# Reading a nanobody interface on adenosylcobinamide kinase

The starting design is a nanobody of 113 residues, resting all three CDR loops against adenosylcobinamide kinase from Lachnospiraceae. Every structure and binding effect here comes from computation, not measurement.

Target: MQLYIGGYAQGKLAYVQEKLKGQEVPVVNDLHLWVKQLLQEGKPAEEIVLQYYKEHPDCIFICDEIGNGIVPMEKQEREYRERVGRLLIRLAEEAETVERIICGMGQKIK

Starting nanobody: DVQLVESGGGLVQPGGSLRLSCAASESLLSLYTTAWYRQGPGEQRELVAVIYPGDTTIYADSVKGRFTISRDNAKNMVYLLMSNLRPEDTAVYYCNRGGIAPWGQGTQVTVSS

Computed backbone of the complex, before any changes:
Amino acid sequence: MQLYIGGYAQGKLAYVQEKLKGQEVPVVNDLHLWVKQLLQEGKPAEEIVLQYYKEHPDCIFICDEIGNGIVPMEKQEREYRERVGRLLIRLAEEAETVERIICGMGQKIK
Amino acid sequence: DVQLVESGGGLVQPGGSLRLSCAASESLLSLYTTAWYRQGPGEQRELVAVIYPGDTTIYADSVKGRFTISRDNAKNMVYLLMSNLRPEDTAVYYCNRGGIAPWGQGTQVTVSS
Repeated sequence: MQLYIGGYAQGKLAYVQEKLKGQEVPVVNDLHLWVKQLLQEGKPAEEIVLQYYKEHPDCIFICDEIGNGIVPMEKQEREYRERVGRLLIRLAEEAETVERIICGMGQKIK
Repeated sequence: DVQLVESGGGLVQPGGSLRLSCAASESLLSLYTTAWYRQGPGEQRELVAVIYPGDTTIYADSVKGRFTISRDNAKNMVYLLMSNLRPEDTAVYYCNRGGIAPWGQGTQVTVSS
């Protein structure tokens, strides 16, 4: 699988679109939002996302880096940030490539 | 290629309802993140609603509680049920695979008295 990360509005989707060059692979955009909703529903978010990867090993995940900036006052937001961060570590271990997108430019991490 | 075709737009009064349809040419919708976007005159395209694999749904704050995204995999359809429509909901609505080009023609929704 491929993993693309970066801050909000850094051009991640446009960068991935160019990399795909019209290939028909599953793309999960805004993975961090999918995780947030699964957690709010009381579901095992990490297990669900990792199961999707197992079923679609060629998939692409696009995720915001949400651990930067001001630490939230609310416990639920701090827990959410931690859960997404742990999931991204797990996905990065499995990924063939990991890129961080900054101002529309990719930085290869893996 | 999976092609997505929008339909169901029209003119409606404030407080009215519409159901938009997104038809897929192939039975792959359950594998993809499918989303509705909208673009008003002179505005950037904005996310309205998303349906993820396993039917998890997410809404923009501006439409939460008024719009419902749903999927019918047997018919290869994704729907956007819009209720309590406001003039600021006037836009061309697009369905797309998570923002990946190409984009369809869209369907015009106009909310005015």

Numbering runs sequentially along each chain, without an antibody scheme. CDR1 lies beside target V25 and P26, at the approach to the V27–N29 strand. CDR2 covers that strand and the helix bearing target W34 and Q37, while CDR3 reaches target L13, Q17 and E24. Each round makes substitutions in the template, the best binder so far.

## Round 1: Y32→T, G98→I, G99→R

In CDR1, Y32 rests against target V25 and P26. In CDR3, G98's backbone hydrogen-bonds to target N29, and G99 grazes target L13.

What do these substitutions do to predicted affinity? They reduce it. The variant cannot be placed reliably, so its contacts are unknown. Losing the ring or crowding the glycine sites could be responsible.

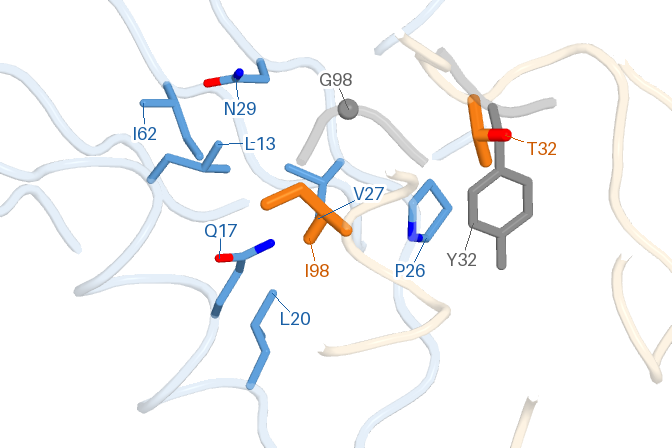
Y32→T and G98→I near target P26, V27 and N29, with old side chains gray, new ones orange and target residues blue. The close-ups each come from a single predicted structure, whose polar contacts are dashed; some don't hold up in repeat predictions, and the text doesn't count them.

## Round 2: Y52→T, P53→W, T57→H

In CDR2, Y52 lies against target V28 and W34 and hydrogen-bonds to the backbone of target N29 and D30. P53 meets target W34 and Y52, and T57 brushes target Q37.

Is binding predicted to improve or worsen? It worsens greatly, and no dependable pose emerges. Threonine is probably too short to replace tyrosine's ring and distant hydroxyl.

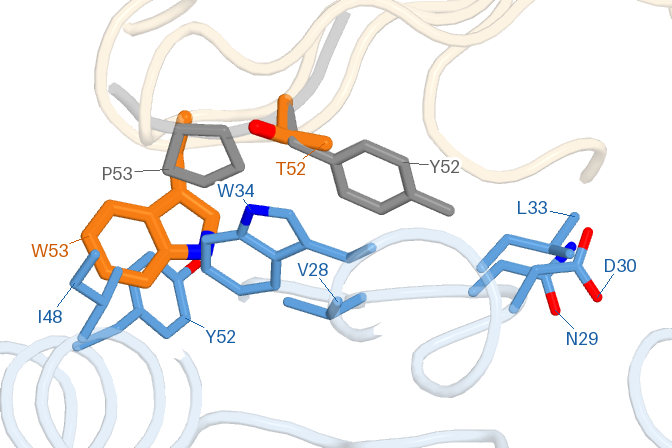
P53→W and Y52→T, overlaid on the template's pose, near target V28, N29 and W34.

## Round 3: L31→I, P53→E, I100→T

L31 in CDR1 touches target H56 and bonds through its backbone to target Y52. P53 sits against target W34 and Y52, and I100 in CDR3 against target L13, Q17 and V27.

Is this variant worth pursuing? No, its predicted binding is far worse and its placement uncertain. Putting polar groups at two largely nonpolar contacts may be the cost.

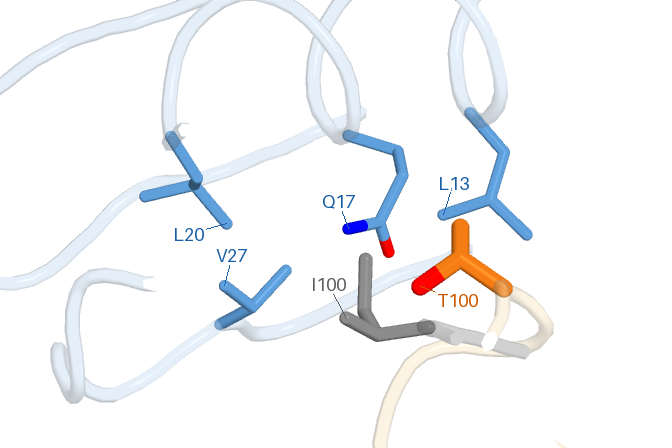
I100→T, overlaid on the template's pose, near target L13, Q17 and V27.

## Round 4: L31→A, Y32→W, T33→S

Within CDR1, L31 contacts target Y52 and H56, Y32 covers target V25 and P26, and T33 only skims target V27 and V28.

What is the computed effect on binding? Positive, and strongly so. All three substitutions enter the template.

A31 keeps the backbone bond and now meets target P26, while W32 extends to target V27. S33 pairs backbone to backbone with target V27, hydrogen-bonds to the backbone of V27 and N29, and touches V28. Binder G98 and A101 lose their backbone bonds, though I100 gains one to target Q17. Smaller residues flanking a broader ring plausibly let CDR1 settle against the strand, but no single substitution can be credited.

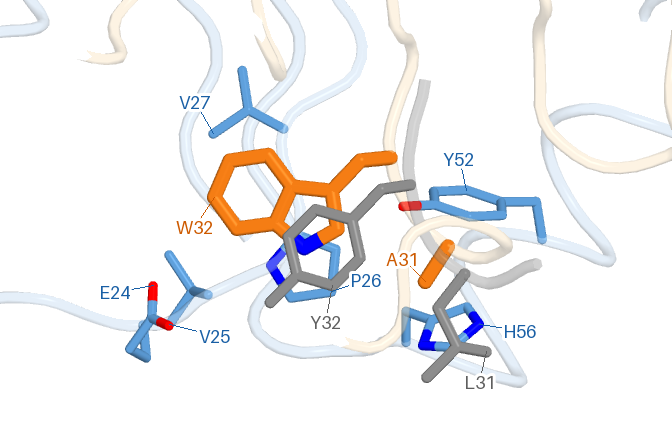
Y32→W and L31→A near target V25, P26, V27 and Y52.

## Round 5: A31→G, W32→L, I100→P

A31 and W32 cover target P26 and its surroundings. I100 contacts target L13, V16, Q17 and V27.

Is this a stronger or weaker binder than the template? Much weaker, by prediction. The pose shifts: G31 loses target P26, L32 retains only P26, and P100 moves to target L20, K21 and Q23. Binder S33 loses its backbone pairing, suggesting that it depends on support from surrounding residues.

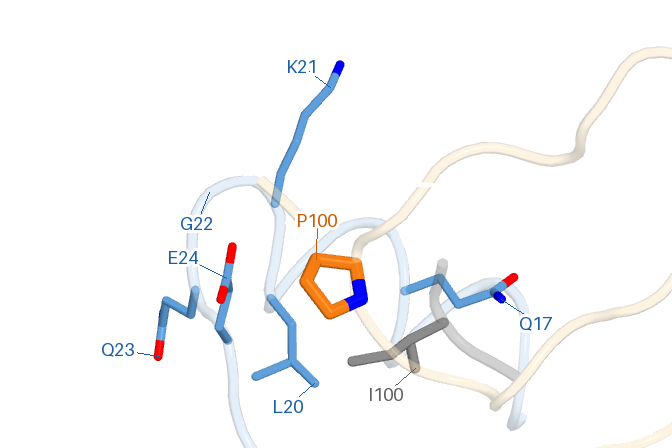
I100→P near target L20, K21 and Q23, with the old binder overlaid on the new pose.

## Round 6: T34→V, I58→V, G99→A

T34 in CDR1 has no steady target contact. I58 in CDR2 leans on target L33 and Q37, and G99 scarcely reaches target L13 and N29.

Does this make a better binder? Yes, the prediction improves, and the template takes all three substitutions.

V34 still makes no steady contact, V58 keeps the same partners, and binder T56 gains contact with target L38. A99 now nestles against target L13 and N29. Its methyl group may fill a small gap, although the other substitutions could contribute.

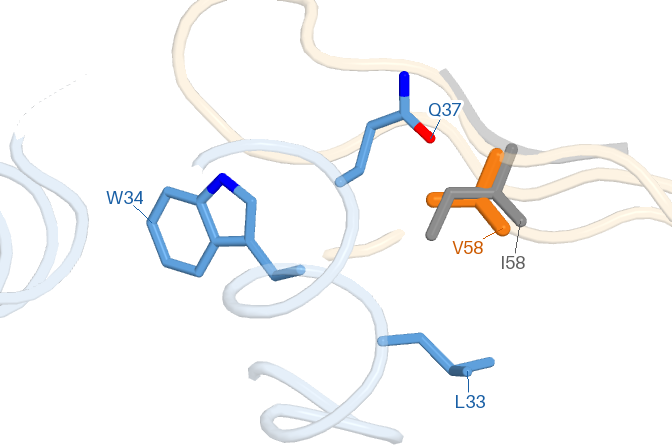
I58→V beside target L33, W34 and Q37.

## Round 7: A31→L, W32→Y, A99→G

These substitutions restore starting residues. A31 touches target P26, W32 spans target E24 to V27, and A99 meets target L13 and N29.

What does reverting do to expected affinity? It reduces it sharply. L31 returns to target H56, Y32 holds only P26, and G99 trades its packing for a backbone bond to target Q17. Binder S33 remains but loses its strand hydrogen bonds, so serine alone appears insufficient.

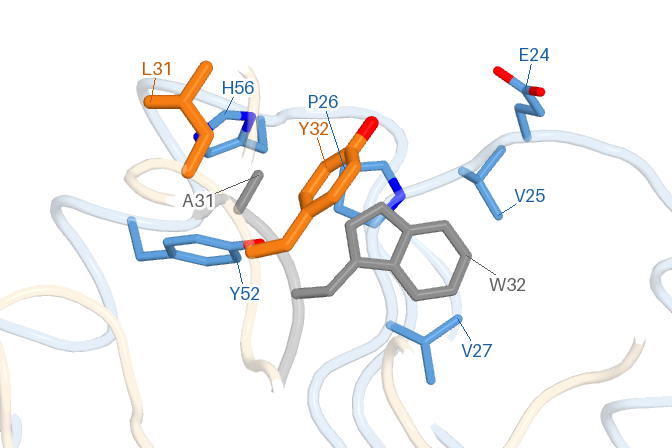
W32→Y and A31→L near target P26, Y52 and H56.

## Round 8: Y52→L, V58→I, R97→M

Binder Y52 contacts target V28, N29, D30 and W34, and V58 meets target L33 and Q37. R97 in CDR3 forms a salt bridge with target E24.

Does modelled binding improve or worsen? It worsens considerably, with no trustworthy pose. Leucine lacks the hydroxyl and methionine the charge, so lost polar pairing is a likely cause.

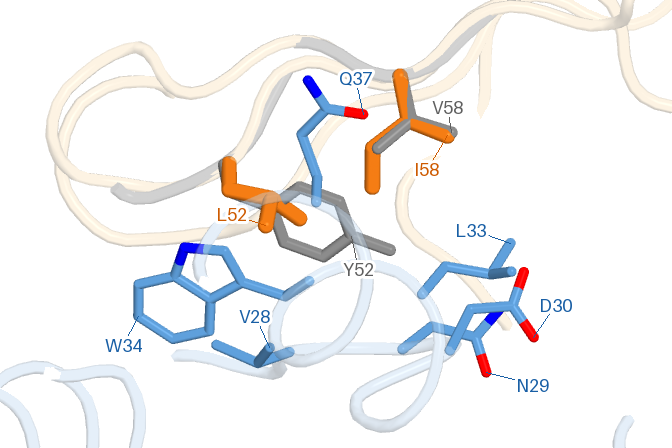
Y52→L and V58→I, overlaid on the template's pose, near target D30, W34 and Q37.

## Round 9: P53→N, I100→V, P102→G

P53 fits against target V28, W34 and Y52, and I100 against target Q17 and V27. P102 in CDR3 makes no lasting contact.

Is the variant worth taking further? No, it is predicted to bind far worse. N53 loses target V28, V100 moves to target Q23 and E24, and G102 adds no contact. Binder S33's backbone pairing disappears. Removing two prolines may loosen the loops.

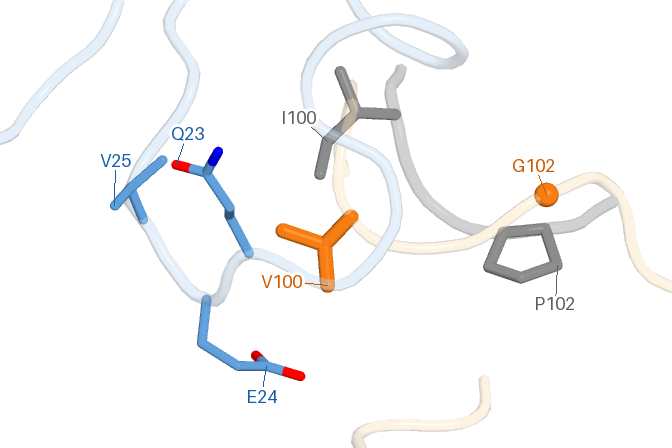
I100→V and P102→G, with target Q23, E24 and V25 and the old binder overlaid on the new pose.

## Round 10: S33→N, Y52→H, A99→Q

Binder S33 and Y52 both hydrogen-bond to the target strand's backbone, and A99 sits by target L13 and N29.

What is the predicted effect? Negative, heavily so, and the pose is unresolved. Asparagine and glutamine may overfill snug sites, while histidine lacks tyrosine's reach.

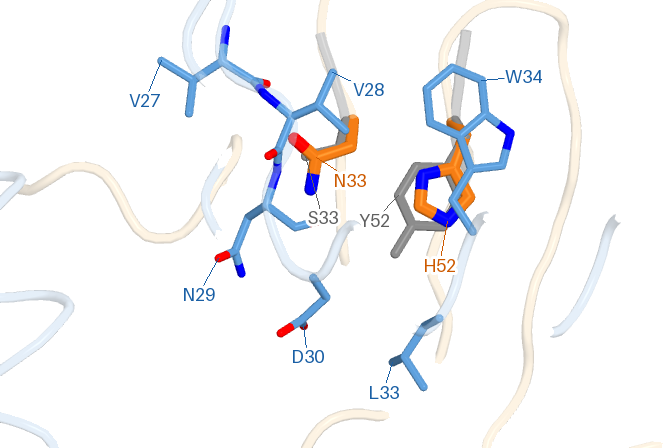
Y52→H and S33→N, overlaid on the template's pose, along target V27 to D30.

## Round 11: S33→L, A99→I, A101→R

S33 bonds to target V27 and N29, A99 touches target L13 and N29, and A101 in CDR3 grazes target Q17.

Is the expected binding stronger or weaker? Far weaker. Binder L33 keeps only its contact with target V28, I99 merely brushes target V25, and R101 still only grazes Q17. The added bulk probably holds the loops off the strand.

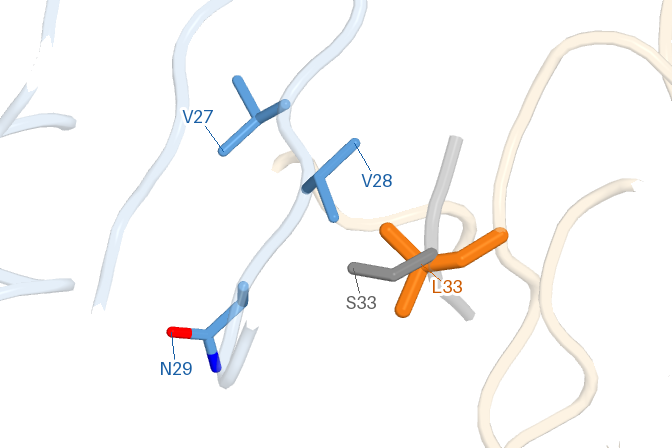
S33→L beside target V27, V28 and N29.

## Round 12: P53→W, I100→K, P102→T

P53 meets target V28, W34 and Y52, I100 meets target Q17 and V27, and P102 has no steady partner.

Do these substitutions make a better binder? No, a worse one in the model. W53 leaves target V28 but adds I48, Q51 and E55. K100 forms a salt bridge with target E24 and a backbone bond to Q17, while T102 stays clear. These gains apparently fail to repay the contacts that binder W32 and S33 lose at target V27.

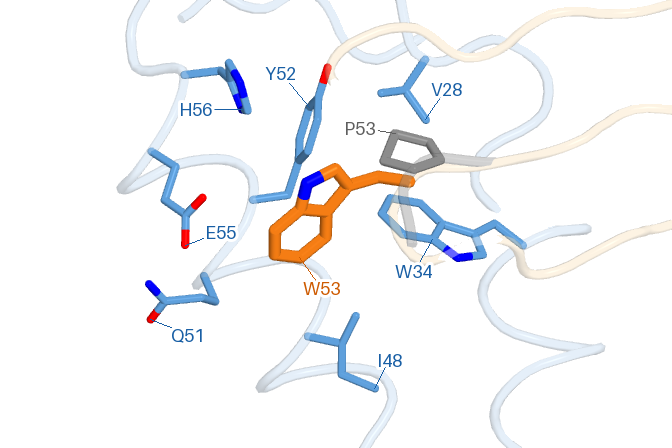
P53→W among target W34, I48, Q51, Y52 and E55.

## Round 13: S33→Q, P53→M, T57→R

S33 pairs with target V27, P53 rests on target V28, W34 and Y52, and T57 skims target Q37.

What happens to computed affinity? It falls steeply. M53 and R57 keep their predecessors' contacts. Q33 still bonds to target N29 but loses V27, and binder A99 loses N29. Glutamine may be too long to allow close backbone pairing.

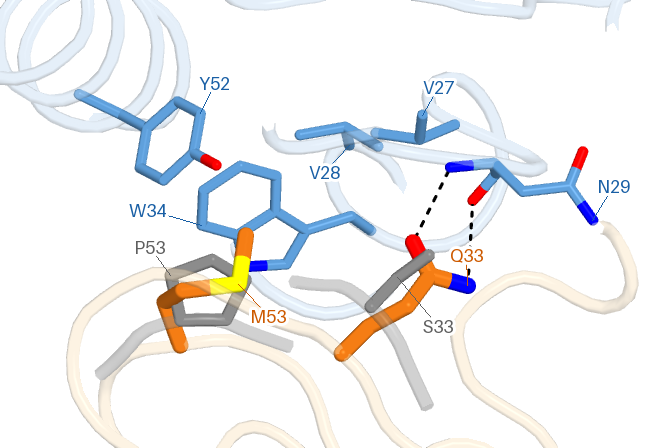
S33→Q and P53→M near target V27, V28, N29 and W34.

## Round 14: Y52→I, P53→I, A101→R

Binder Y52 and P53 share target V28 and W34, with the tyrosine also bonding to target N29 and D30. A101 lightly touches target Q17.

Does the binding prediction improve or worsen? It worsens greatly, leaving the placement in doubt. Every variant lacking binder Y52 has fared this way, suggesting that its ring and hydroxyl matter, though it is never changed alone.

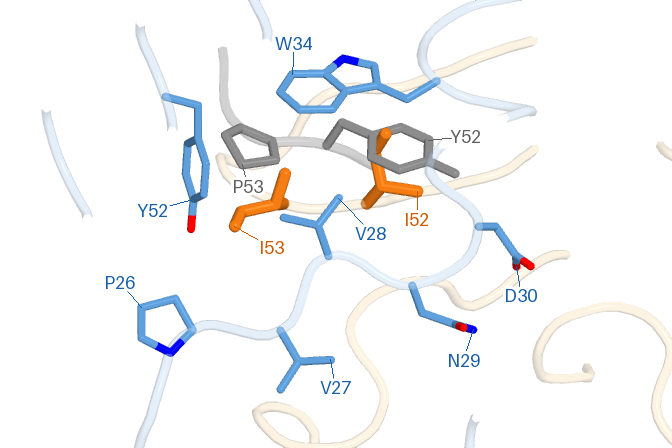
Y52→I and P53→I near target V28, N29, D30 and W34.

## Round 15: R97→I, G98→T, P102→S

R97 pairs with target E24, G98 just reaches target V27, N29 and I62, and P102 has no regular contact.

Is this one worth pursuing? No, expected binding is much worse. I97 loses the salt bridge, and S102 finds no partner. T98 contacts target L13, V27 and N29 and bonds to V27's backbone, but binder W32 loses V25 and V27. Threonine may be competing with CDR1 for the strand.

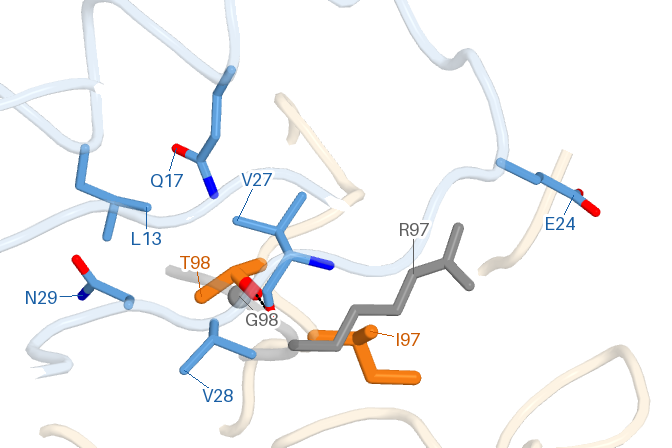
G98→T and R97→I near target L13, E24, V27 and N29.

## Round 16: E26→K, A101→S, P102→T

E26 in CDR1 lies close to the like-charged target E24. A101 grazes target Q17, and P102 stays off the target.

What is the modelled effect? Negative, by a wide margin. K26 removes a like-charge pairing but hardly reaches E24, S101 meets target K21, and T102 makes no steady contact. Binder S33 loses its backbone pairing. The contacts do not show why, though a reshaped CDR3 is possible.

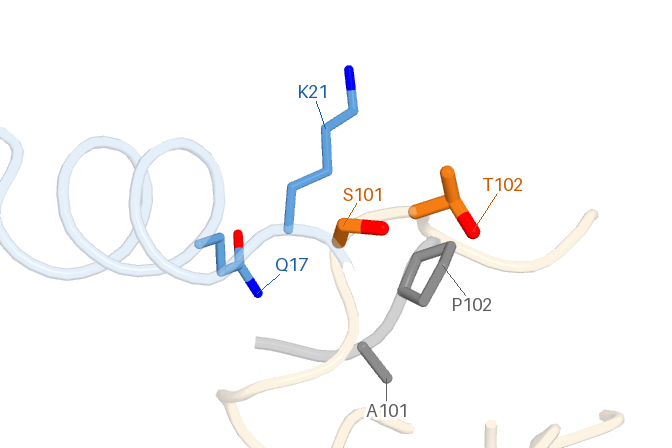
A101→S and P102→T, with target Q17 and K21 and the old binder overlaid on the new pose.

## What this target wants from a binder

The best design is the round 6 template, carrying L31→A, Y32→W, T33→S, T34→V, I58→V and G99→A. It is predicted to bind far better than the start, with a confidently modelled interface.

Final nanobody: DVQLVESGGGLVQPGGSLRLSCAASESLLSAWSVAWYRQGPGEQRELVAVIYPGDTTVYADSVKGRFTISRDNAKNMVYLLMSNLRPEDTAVYYCNRGAIAPWGQGTQVTVSS

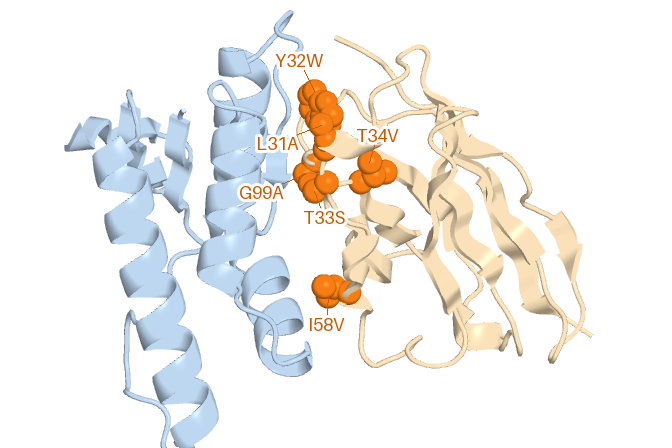
The whole final complex, with the target pale blue, the binder pale orange and side chains that differ from the start as orange spheres.

The predictions favor close pairing with the target's V27–N29 strand. In CDR1, that means a small alanine at 31, a broad tryptophan at 32 and a small, hydrogen-bonding serine at 33. In CDR2, they favor tyrosine at 52 for its ring and hydroxyl, compact proline at 53, and T56 and V58 against the helix bearing target Q37. In CDR3, they favor positive R97 opposite target E24, little bulk at 98 and 99, and nonpolar isoleucine at 100. P102 may help by shaping the loop.

Because substitutions always come in groups, each preference is an inference. The predictions argue against enlarging binder positions 33, 98 or 99, replacing binder Y52, or gaining outlying contacts at the expense of the backbone pairing with target V27.